User: The target is a TRAM domain-containing protein from Methanosarcinaceae.

Target sequence: MSEVNESDRFECVVINVIDSLMWKGVVVEETRSGGRVYFGKVKPDNFNYGPGDILYLGVKKLPYGTEEMSAEVSLYDSEDRKLDWTFI

Starting binder: SKLRRYARVARRIVKRVESEEDATEIGFALFKHLLVKFPSPRELREAFDGLKDAVQDVVDNNPKLQKFRNTFNEAFDILQEALDEIVKQLQ

Predicted complex (target, then binder):
């Protein structure tokens, strides 16, 4: 299996936005795999993105990972600033 | 079951919390992951309740984590409101 470095970045596209009174969420789709990841923050937030916007993913495998949860994934803008992170 | 396996992994992650910031960030990350794994509103609500119960149980049974109880409770109160709004948008 190929090894993933934490410095590697994978292009993704925002495909949906969930915008509520206290929560801002974005669903992204990684361009090559079609894999989807949900990111989100409590407002006030810095998620000024909509469908079609390009962002970048970074992956850090969990040493104790399982089928249900194998890695941390982080979301980055075009200037490599970390916007959020979640599990996958 | 999928919920039981998710709760088991969530418990392992919560046991590794070492700070107030960790508690909040871990709670939020587990919630975001849960939204992907349980896409129907009914399953989401059941899974969220299961996640809350799992976290509370870990805190109750691990003395070193009891100082984070209020932080976890506050995080899950915020997440409950977020879930209610997200479920409305899915319907």

Advisor: All structures and binding effects discussed here are computed predictions, not measurements.

User: Do A10V and I26V together compromise recognition of the target?

Advisor: No, predicted recognition improves, and both swaps carry forward. Binder position 10, in helix 1, has no steady target contact as alanine or valine. Val26, in helix 2, rests against the target's Trp85 as isoleucine did. Elsewhere, binder Glu85 gains a hydrogen bond to the backbone of target Met22. Neither swap can be credited alone.

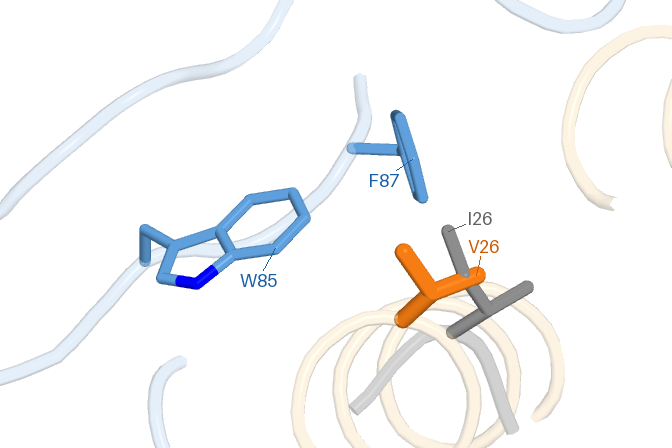
Close-up of I26V with target Trp85 and Phe87, showing the old side chain in gray, the new one in orange and target residues in blue. These views use one predicted model apiece and draw its polar contacts as dashes; the discussion ignores those that don't recur across predictions.

User: Is a variant with E25S, L35F and A82M a weaker or stronger partner than the best design so far?

Advisor: Weaker, the model suggests, so it is set aside. Binder Ser25 and Phe35 keep their predecessors' target partners, Trp85 and Tyr38. Met82, in helix 4, still meets target Trp23 and also reaches Val42, but binder Glu85 loses its hydrogen bond to target Met22. The long methionine may disturb that neighbouring contact, though the other swaps could contribute.

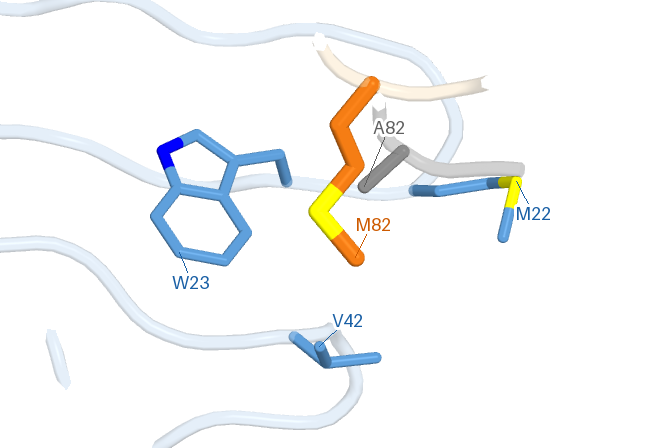
Close-up of A82M with target Met22, Trp23 and Val42.

User: Determine whether binding rises after L30W.

Advisor: No, predicted binding falls sharply, and no reliable complex emerges. Binder Leu30, in helix 2, nestles against the target's hydrophobic Met69 and Phe87. Tryptophan is also hydrophobic, but its rigid double ring is probably too large for that space. Leucine stays.

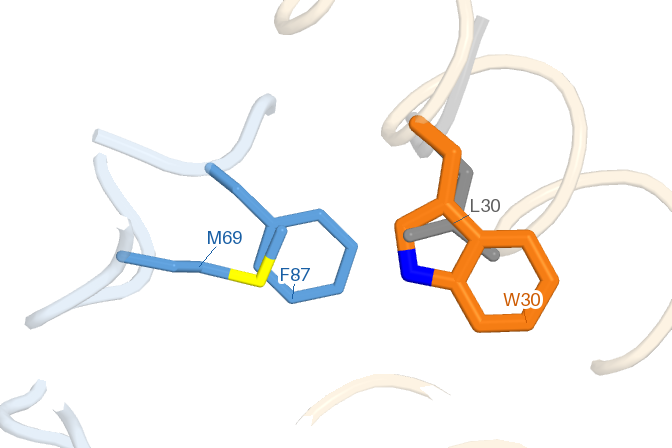
Close-up of L30W with target Met69 and Phe87.

User: State whether combining I13V, L30A and Q89R is favourable or unfavourable for binding.

Advisor: Strongly unfavourable in the prediction, which cannot place this binder with confidence. In the best design so far, Ile13 and Leu30 share the target's Met69 and Phe87, and Ile13 also meets Tyr64. Shortening both plausibly leaves this hydrophobic patch underfilled. Binder Gln89 only grazes target Ile18, Asp19 and Ser20, and the arginine's part is unclear.

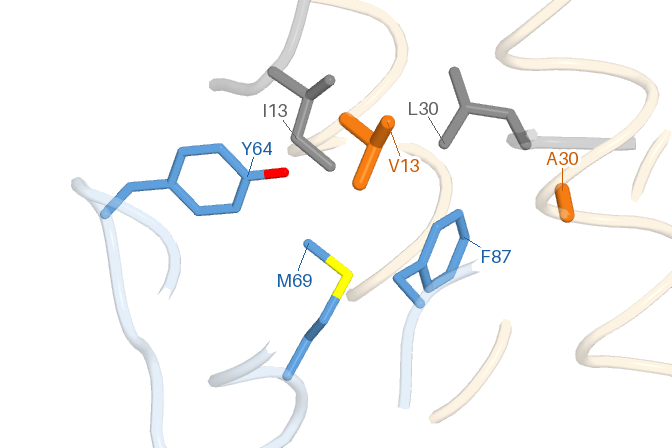
Close-up of I13V and L30A with target Tyr64, Met69 and Phe87.

User: Do R12M and A29I compromise recognition?

Advisor: Yes, predicted recognition is badly compromised, leaving no dependable binding arrangement. Binder Arg12 only brushes target Tyr64 and Thr66, whereas Ala29 lies against the strand formed by target Trp85, Thr86 and Phe87. A branched side chain there could prop helix 2 away from the strand, making A29I the likelier cause, though it is not isolated.

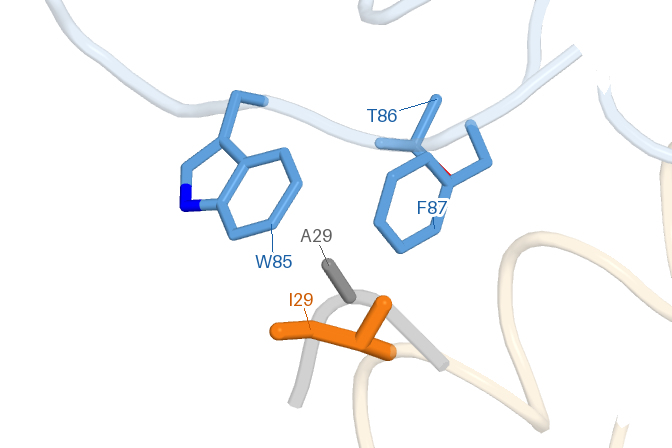
Close-up of A29I with target Trp85, Thr86 and Phe87.

User: Is the L30N, F31V and E85F variant a weaker or stronger partner?

Advisor: Much weaker, it appears, with no convincing modelled complex. Polar asparagine replaces binder Leu30 beside target Met69 and Phe87, and valine removes the Phe31 ring that touches target Trp23. Phenylalanine's side chain cannot make the hydrogen bonds that binder Glu85 forms with target Ser20 and the Met22 backbone. Any of these changes could matter.

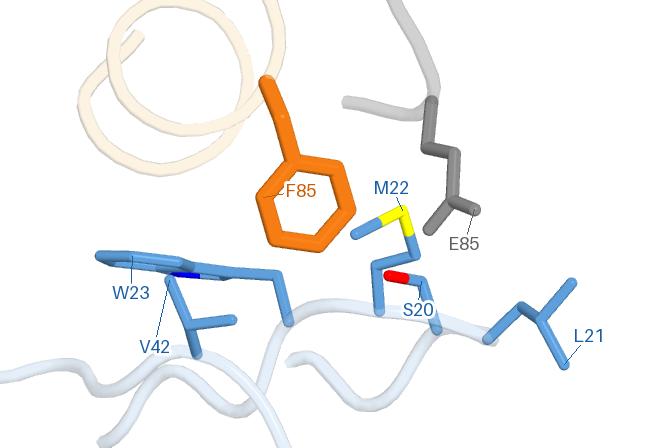
Close-up of E85F, with the variant laid onto the earlier design's pose, beside target Ser20, Leu21, Met22, Trp23 and Val42.

User: Determine whether binding rises after A82I.

Advisor: Yes, computed binding rises, making this the best design so far. Binder Ala82 touches only target Trp23, while isoleucine reaches Met22 as well. A compact, branched hydrophobic side chain seems to fill the space beside this target loop. Farther away, binder Tyr6 gains contact with target Met69.

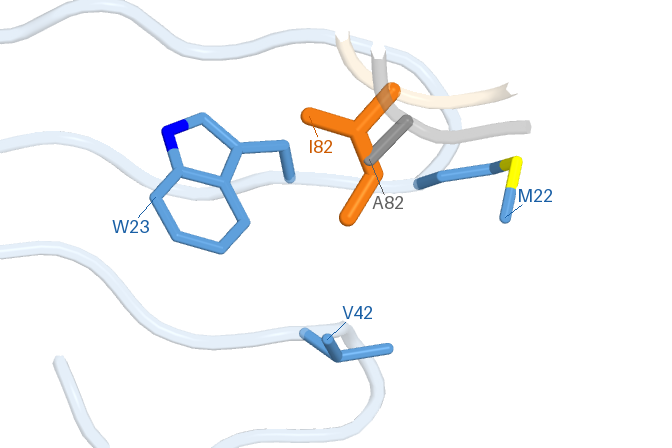
Close-up of A82I with target Met22, Trp23 and Val42.

User: State whether A29Q, K32R and L35R together are favourable or unfavourable.

Advisor: Very unfavourable, by prediction, and the binder shifts on the target. Gln29 loses alanine's hold on target Trp85 through Phe87, including a backbone hydrogen bond to Thr86, and merely skims Val42. Binder Arg32 keeps lysine's salt bridge to target Asp84 and its hydrogen bond to the Gly40 backbone, but loses Tyr38, Phe39, Thr86 and the bond to the Trp85 backbone.

Binder Arg35 stays on target Tyr38 and adds hydrogen bonds to Gly40 and Thr86, while binder Ile13 and Arg16 lose target Met69 and Tyr64, respectively. The new polar contacts apparently cannot replace the close fit.

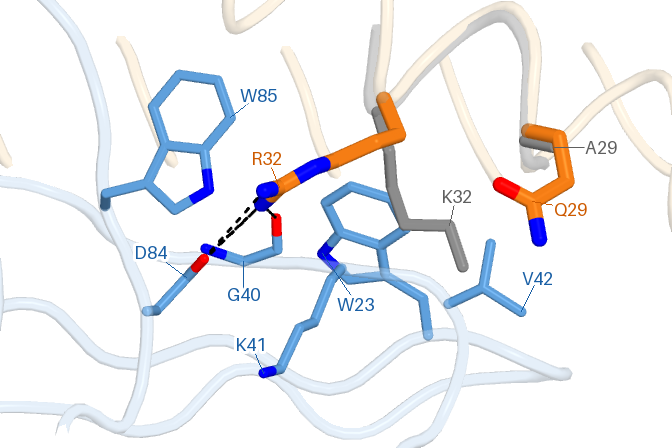
Close-up of K32R and A29Q, with the old binder laid onto the new pose, beside target Trp23, Gly40, Lys41, Val42, Asp84 and Trp85.

User: Do L35V and K88A compromise recognition?

Advisor: No, modelled recognition improves, and both are kept. Binder Val35 touches target Tyr38 as leucine did, and position 88 has no steady contact either way. Binder Phe28 and Val36 pick up target Trp23 and Val37, respectively, while binder Phe31 loses Trp23 and Ile13 loses Met69. The smaller valine may let helix 2 settle differently, but its effect is not isolated.

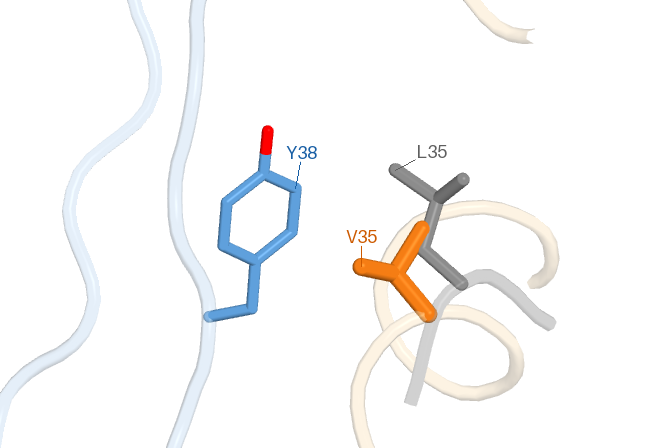
Close-up of L35V with target Tyr38.

User: Is the I82V variant a weaker or stronger partner?

Advisor: Apparently neither, as predicted binding is about the same. Valine still reaches target Met22 and Trp23, suggesting that the smaller branched side chain is enough. The best design so far keeps Ile82.

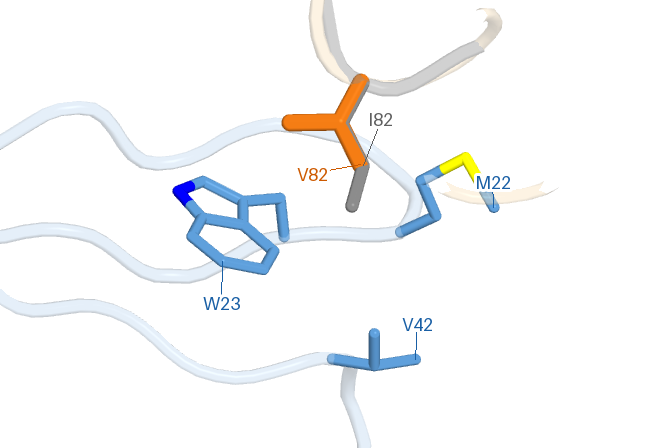
Close-up of I82V with target Met22, Trp23 and Val42.

User: Determine whether binding rises after E25A, A29I and K32D.

Advisor: No, it is predicted to fall steeply, with no trustworthy complex. Alanine shortens binder Glu25, which lies against target Trp85, and isoleucine again adds bulk at position 29. Aspartate replaces binder Lys32's positive charge with a negative one near target Asp84, probably turning a salt bridge into repulsion. The effects cannot be separated.

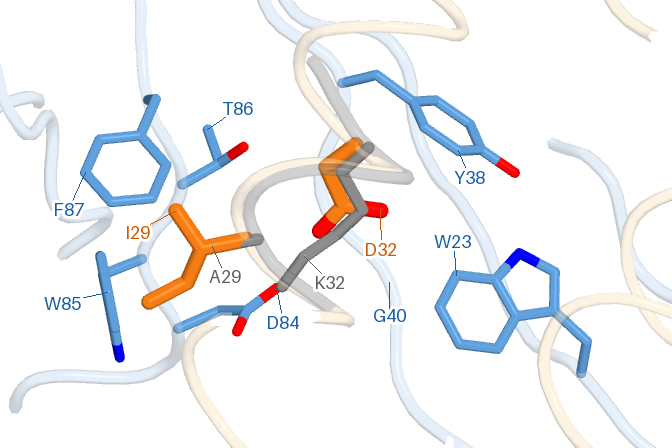
Close-up of K32D and A29I, with the variant laid onto the earlier design's pose, beside target Trp23, Tyr38, Gly40, Asp84, Trp85, Thr86 and Phe87.

User: State whether I82M is favourable or unfavourable.

Advisor: Markedly unfavourable in the model, so isoleucine stays. Methionine keeps target Trp23 but loses Met22. Binder Glu81 also loses Met22, and binder Glu85 loses its contact and hydrogen bond with target Ser20. Since isoleucine and valine both suit position 82, shape seems decisive: the longer, unbranched chain may unsettle helix 4 against this loop.

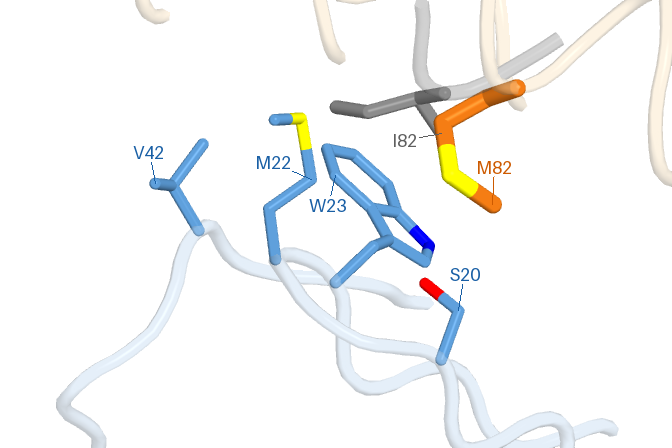
Close-up of I82M with target Ser20, Met22, Trp23 and Val42.

User: Do A29L and V36I compromise recognition?

Advisor: Yes, severely, according to the prediction, which finds no reliable placement. Isoleucine only modestly enlarges binder Val36, beside target Val37 and Tyr38. Leucine adds much more bulk where Ala29 approaches the target strand and hydrogen-bonds through its backbone to Thr86. Crowding there would fit the other variants that enlarge position 29, although each includes additional swaps.

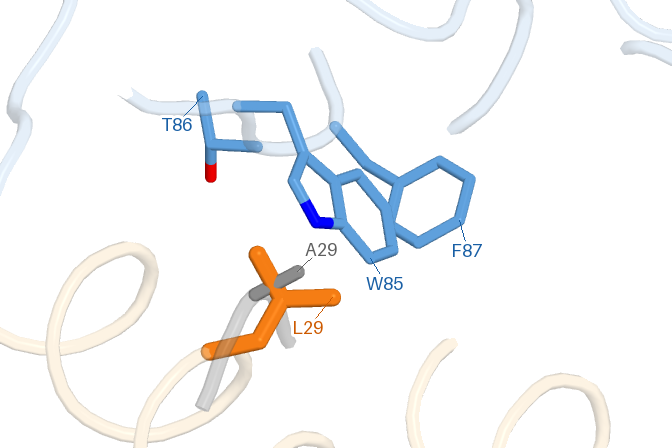
Close-up of A29L with target Trp85, Thr86 and Phe87.

User: Is the K32L and I86S variant a weaker or stronger partner?

Advisor: Far weaker, it appears, and the model settles on no credible complex. Binder Lys32 lies along target Trp23, Tyr38, Phe39 and Thr86 while bonding to Asp84 and the Trp85 backbone. Leucine offers hydrophobic surface but no charged tip. Serine, meanwhile, removes the bulk that binder Ile86 sets against target Ile18 and Tyr38. Either loss could be responsible.

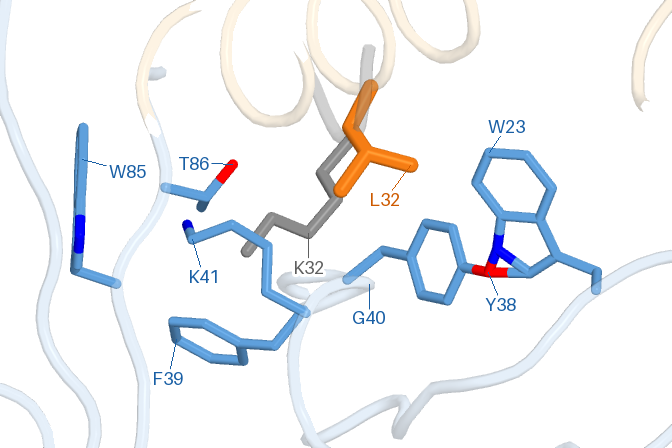
Close-up of K32L with target Trp23, Tyr38, Phe39, Gly40, Lys41, Trp85 and Thr86.

User: Determine whether binding rises after E25I.

Advisor: No, computed binding drops a long way, so glutamate stays. Isoleucine still touches target Trp85, and the only other change is that binder Ala29 loses contact with target Thr86. That hints at a poorer seat for helix 2, but the contacts do not explain so large a drop.

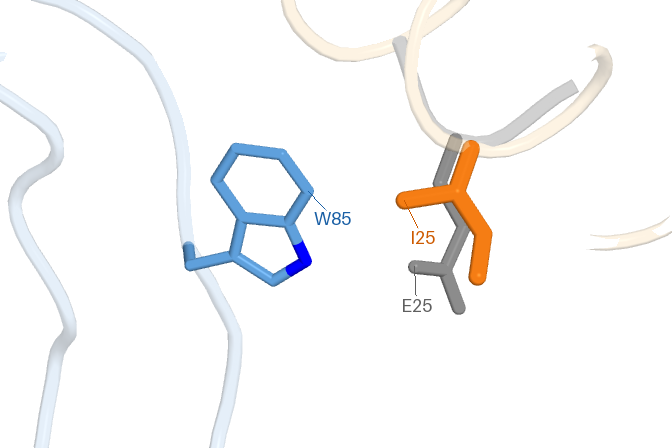
Close-up of E25I with target Trp85.

User: State whether V36L is favourable or unfavourable.

Advisor: Favourable, by prediction, and it becomes the best design so far. Binder Leu36, in helix 2, retains valine's contacts with target Val37 and Tyr38 and extends to target Val27 and Arg36. The extra reach probably covers more of the nonpolar surface on these strands.

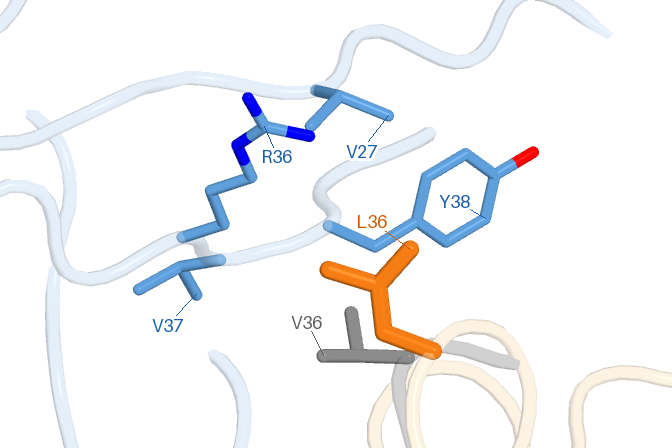
Close-up of V36L with target Val27, Arg36, Val37 and Tyr38.

User: Does E85V compromise recognition?

Advisor: Yes, predicted recognition suffers greatly, so the swap is dropped. Binder Glu85 lies along target Ser20, Leu21 and Met22, hydrogen-bonding to Ser20 and the Met22 backbone. Valine keeps only a touch on Ser20. Binder Gln89 also loses its bond to the target's Asp19 backbone, and Leu36 loses target Val27. Binder Arg16 gains a salt bridge to target Glu72, but this apparently cannot offset the loosened grip on the loop.

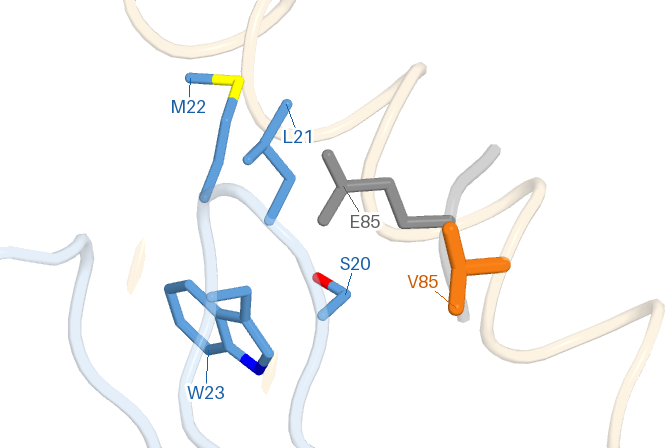
Close-up of E85V with target Ser20, Leu21, Met22 and Trp23.

User: Is the V9G, R16H and K64R variant a weaker or stronger partner?

Advisor: Stronger, the model suggests, and all three swaps carry forward. Binder Gly9 has only faint contact with target Thr66 and Met69, which valine rested against. His16 keeps arginine's contact with target Tyr64, and binder position 64 has no steady contact either way. Binder Arg12 gains target Thr66, while Ile13 trades target Tyr64 for Leu62. Helix 1 may sit better against this loop, but no single swap can claim the gain.

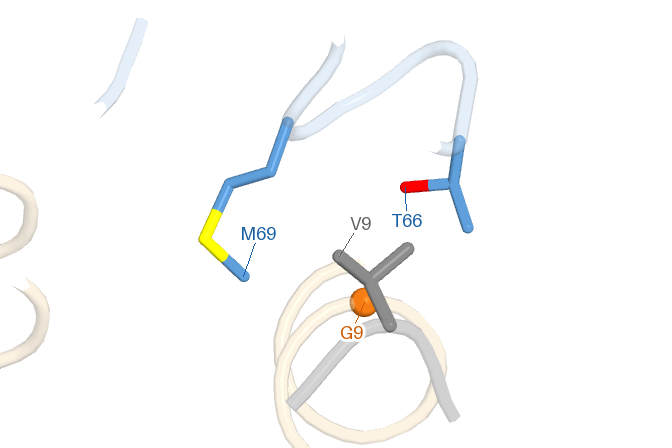
Close-up of V9G with target Thr66 and Met69.

User: Determine whether binding rises after L36I.

Advisor: No, predicted binding stays about flat, so leucine remains. Isoleucine keeps target Val27, Arg36 and Tyr38 but loses Val37. Binder Arg12 gains target Tyr64, while Lys32 loses its hydrogen bond to the target's Gly40 backbone. Isoleucine's acceptability here also points to A29L as the trouble in the earlier pairing with V36I.

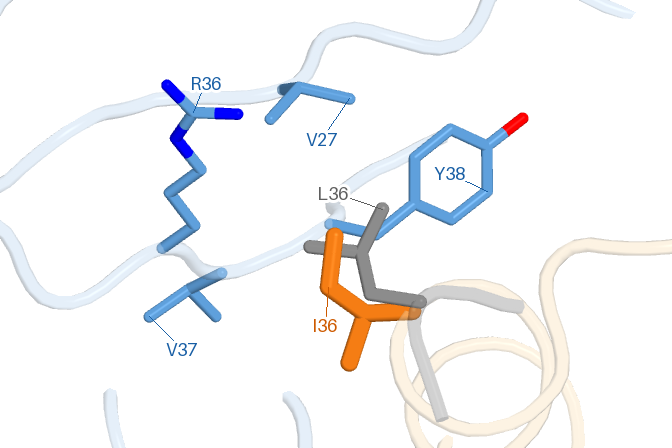
Close-up of L36I with target Val27, Arg36, Val37 and Tyr38.

User: Which design is best overall, and what does this target want from a binder?

Advisor: The best carries V9G, A10V, R16H, I26V, L35V, V36L, K64R, A82I and K88A. It is predicted to bind far better than the starting design, with a confidently modelled interface.

Final sequence: SKLRRYARGVRRIVKHVESEEDATEVGFALFKHLVLKFPSPRELREAFDGLKDAVQDVVDNNPRLQKFRNTFNEAFDILQEILDEIVAQLQ

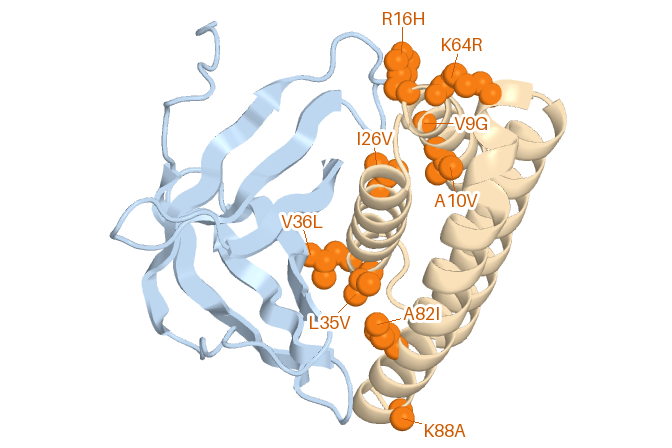
The whole final complex, with the target in pale blue, the binder in pale orange and side chains that differ from the start as orange spheres.

The predictions favour a binder whose helix 2 sits close against the target's strands. That means a small alanine at binder position 29 against target Trp85 through Phe87, leucine at 30 against Met69 and Phe87, and lysine at 32 to reach Asp84 and nearby backbone. They also favour keeping binder Glu25 beside target Trp85, with valine at 35 and leucine or isoleucine at 36 near target Tyr38.

On either side, the favoured design uses binder Ile13 to cover target Leu62, Met69 and Phe87, and helix 4 to hold the loop around target Met22. There the predictions prefer isoleucine or valine at binder position 82 and a hydrogen-bonding glutamate at 85, with Ile86 retained against target Ile18 and Trp23.

Single swaps argue against tryptophan at binder position 30, isoleucine at 25, methionine at 82 and valine at 85. Combined swaps suggest, less directly, avoiding bulk at 29, small or polar residues at 30, and any replacement of Lys32.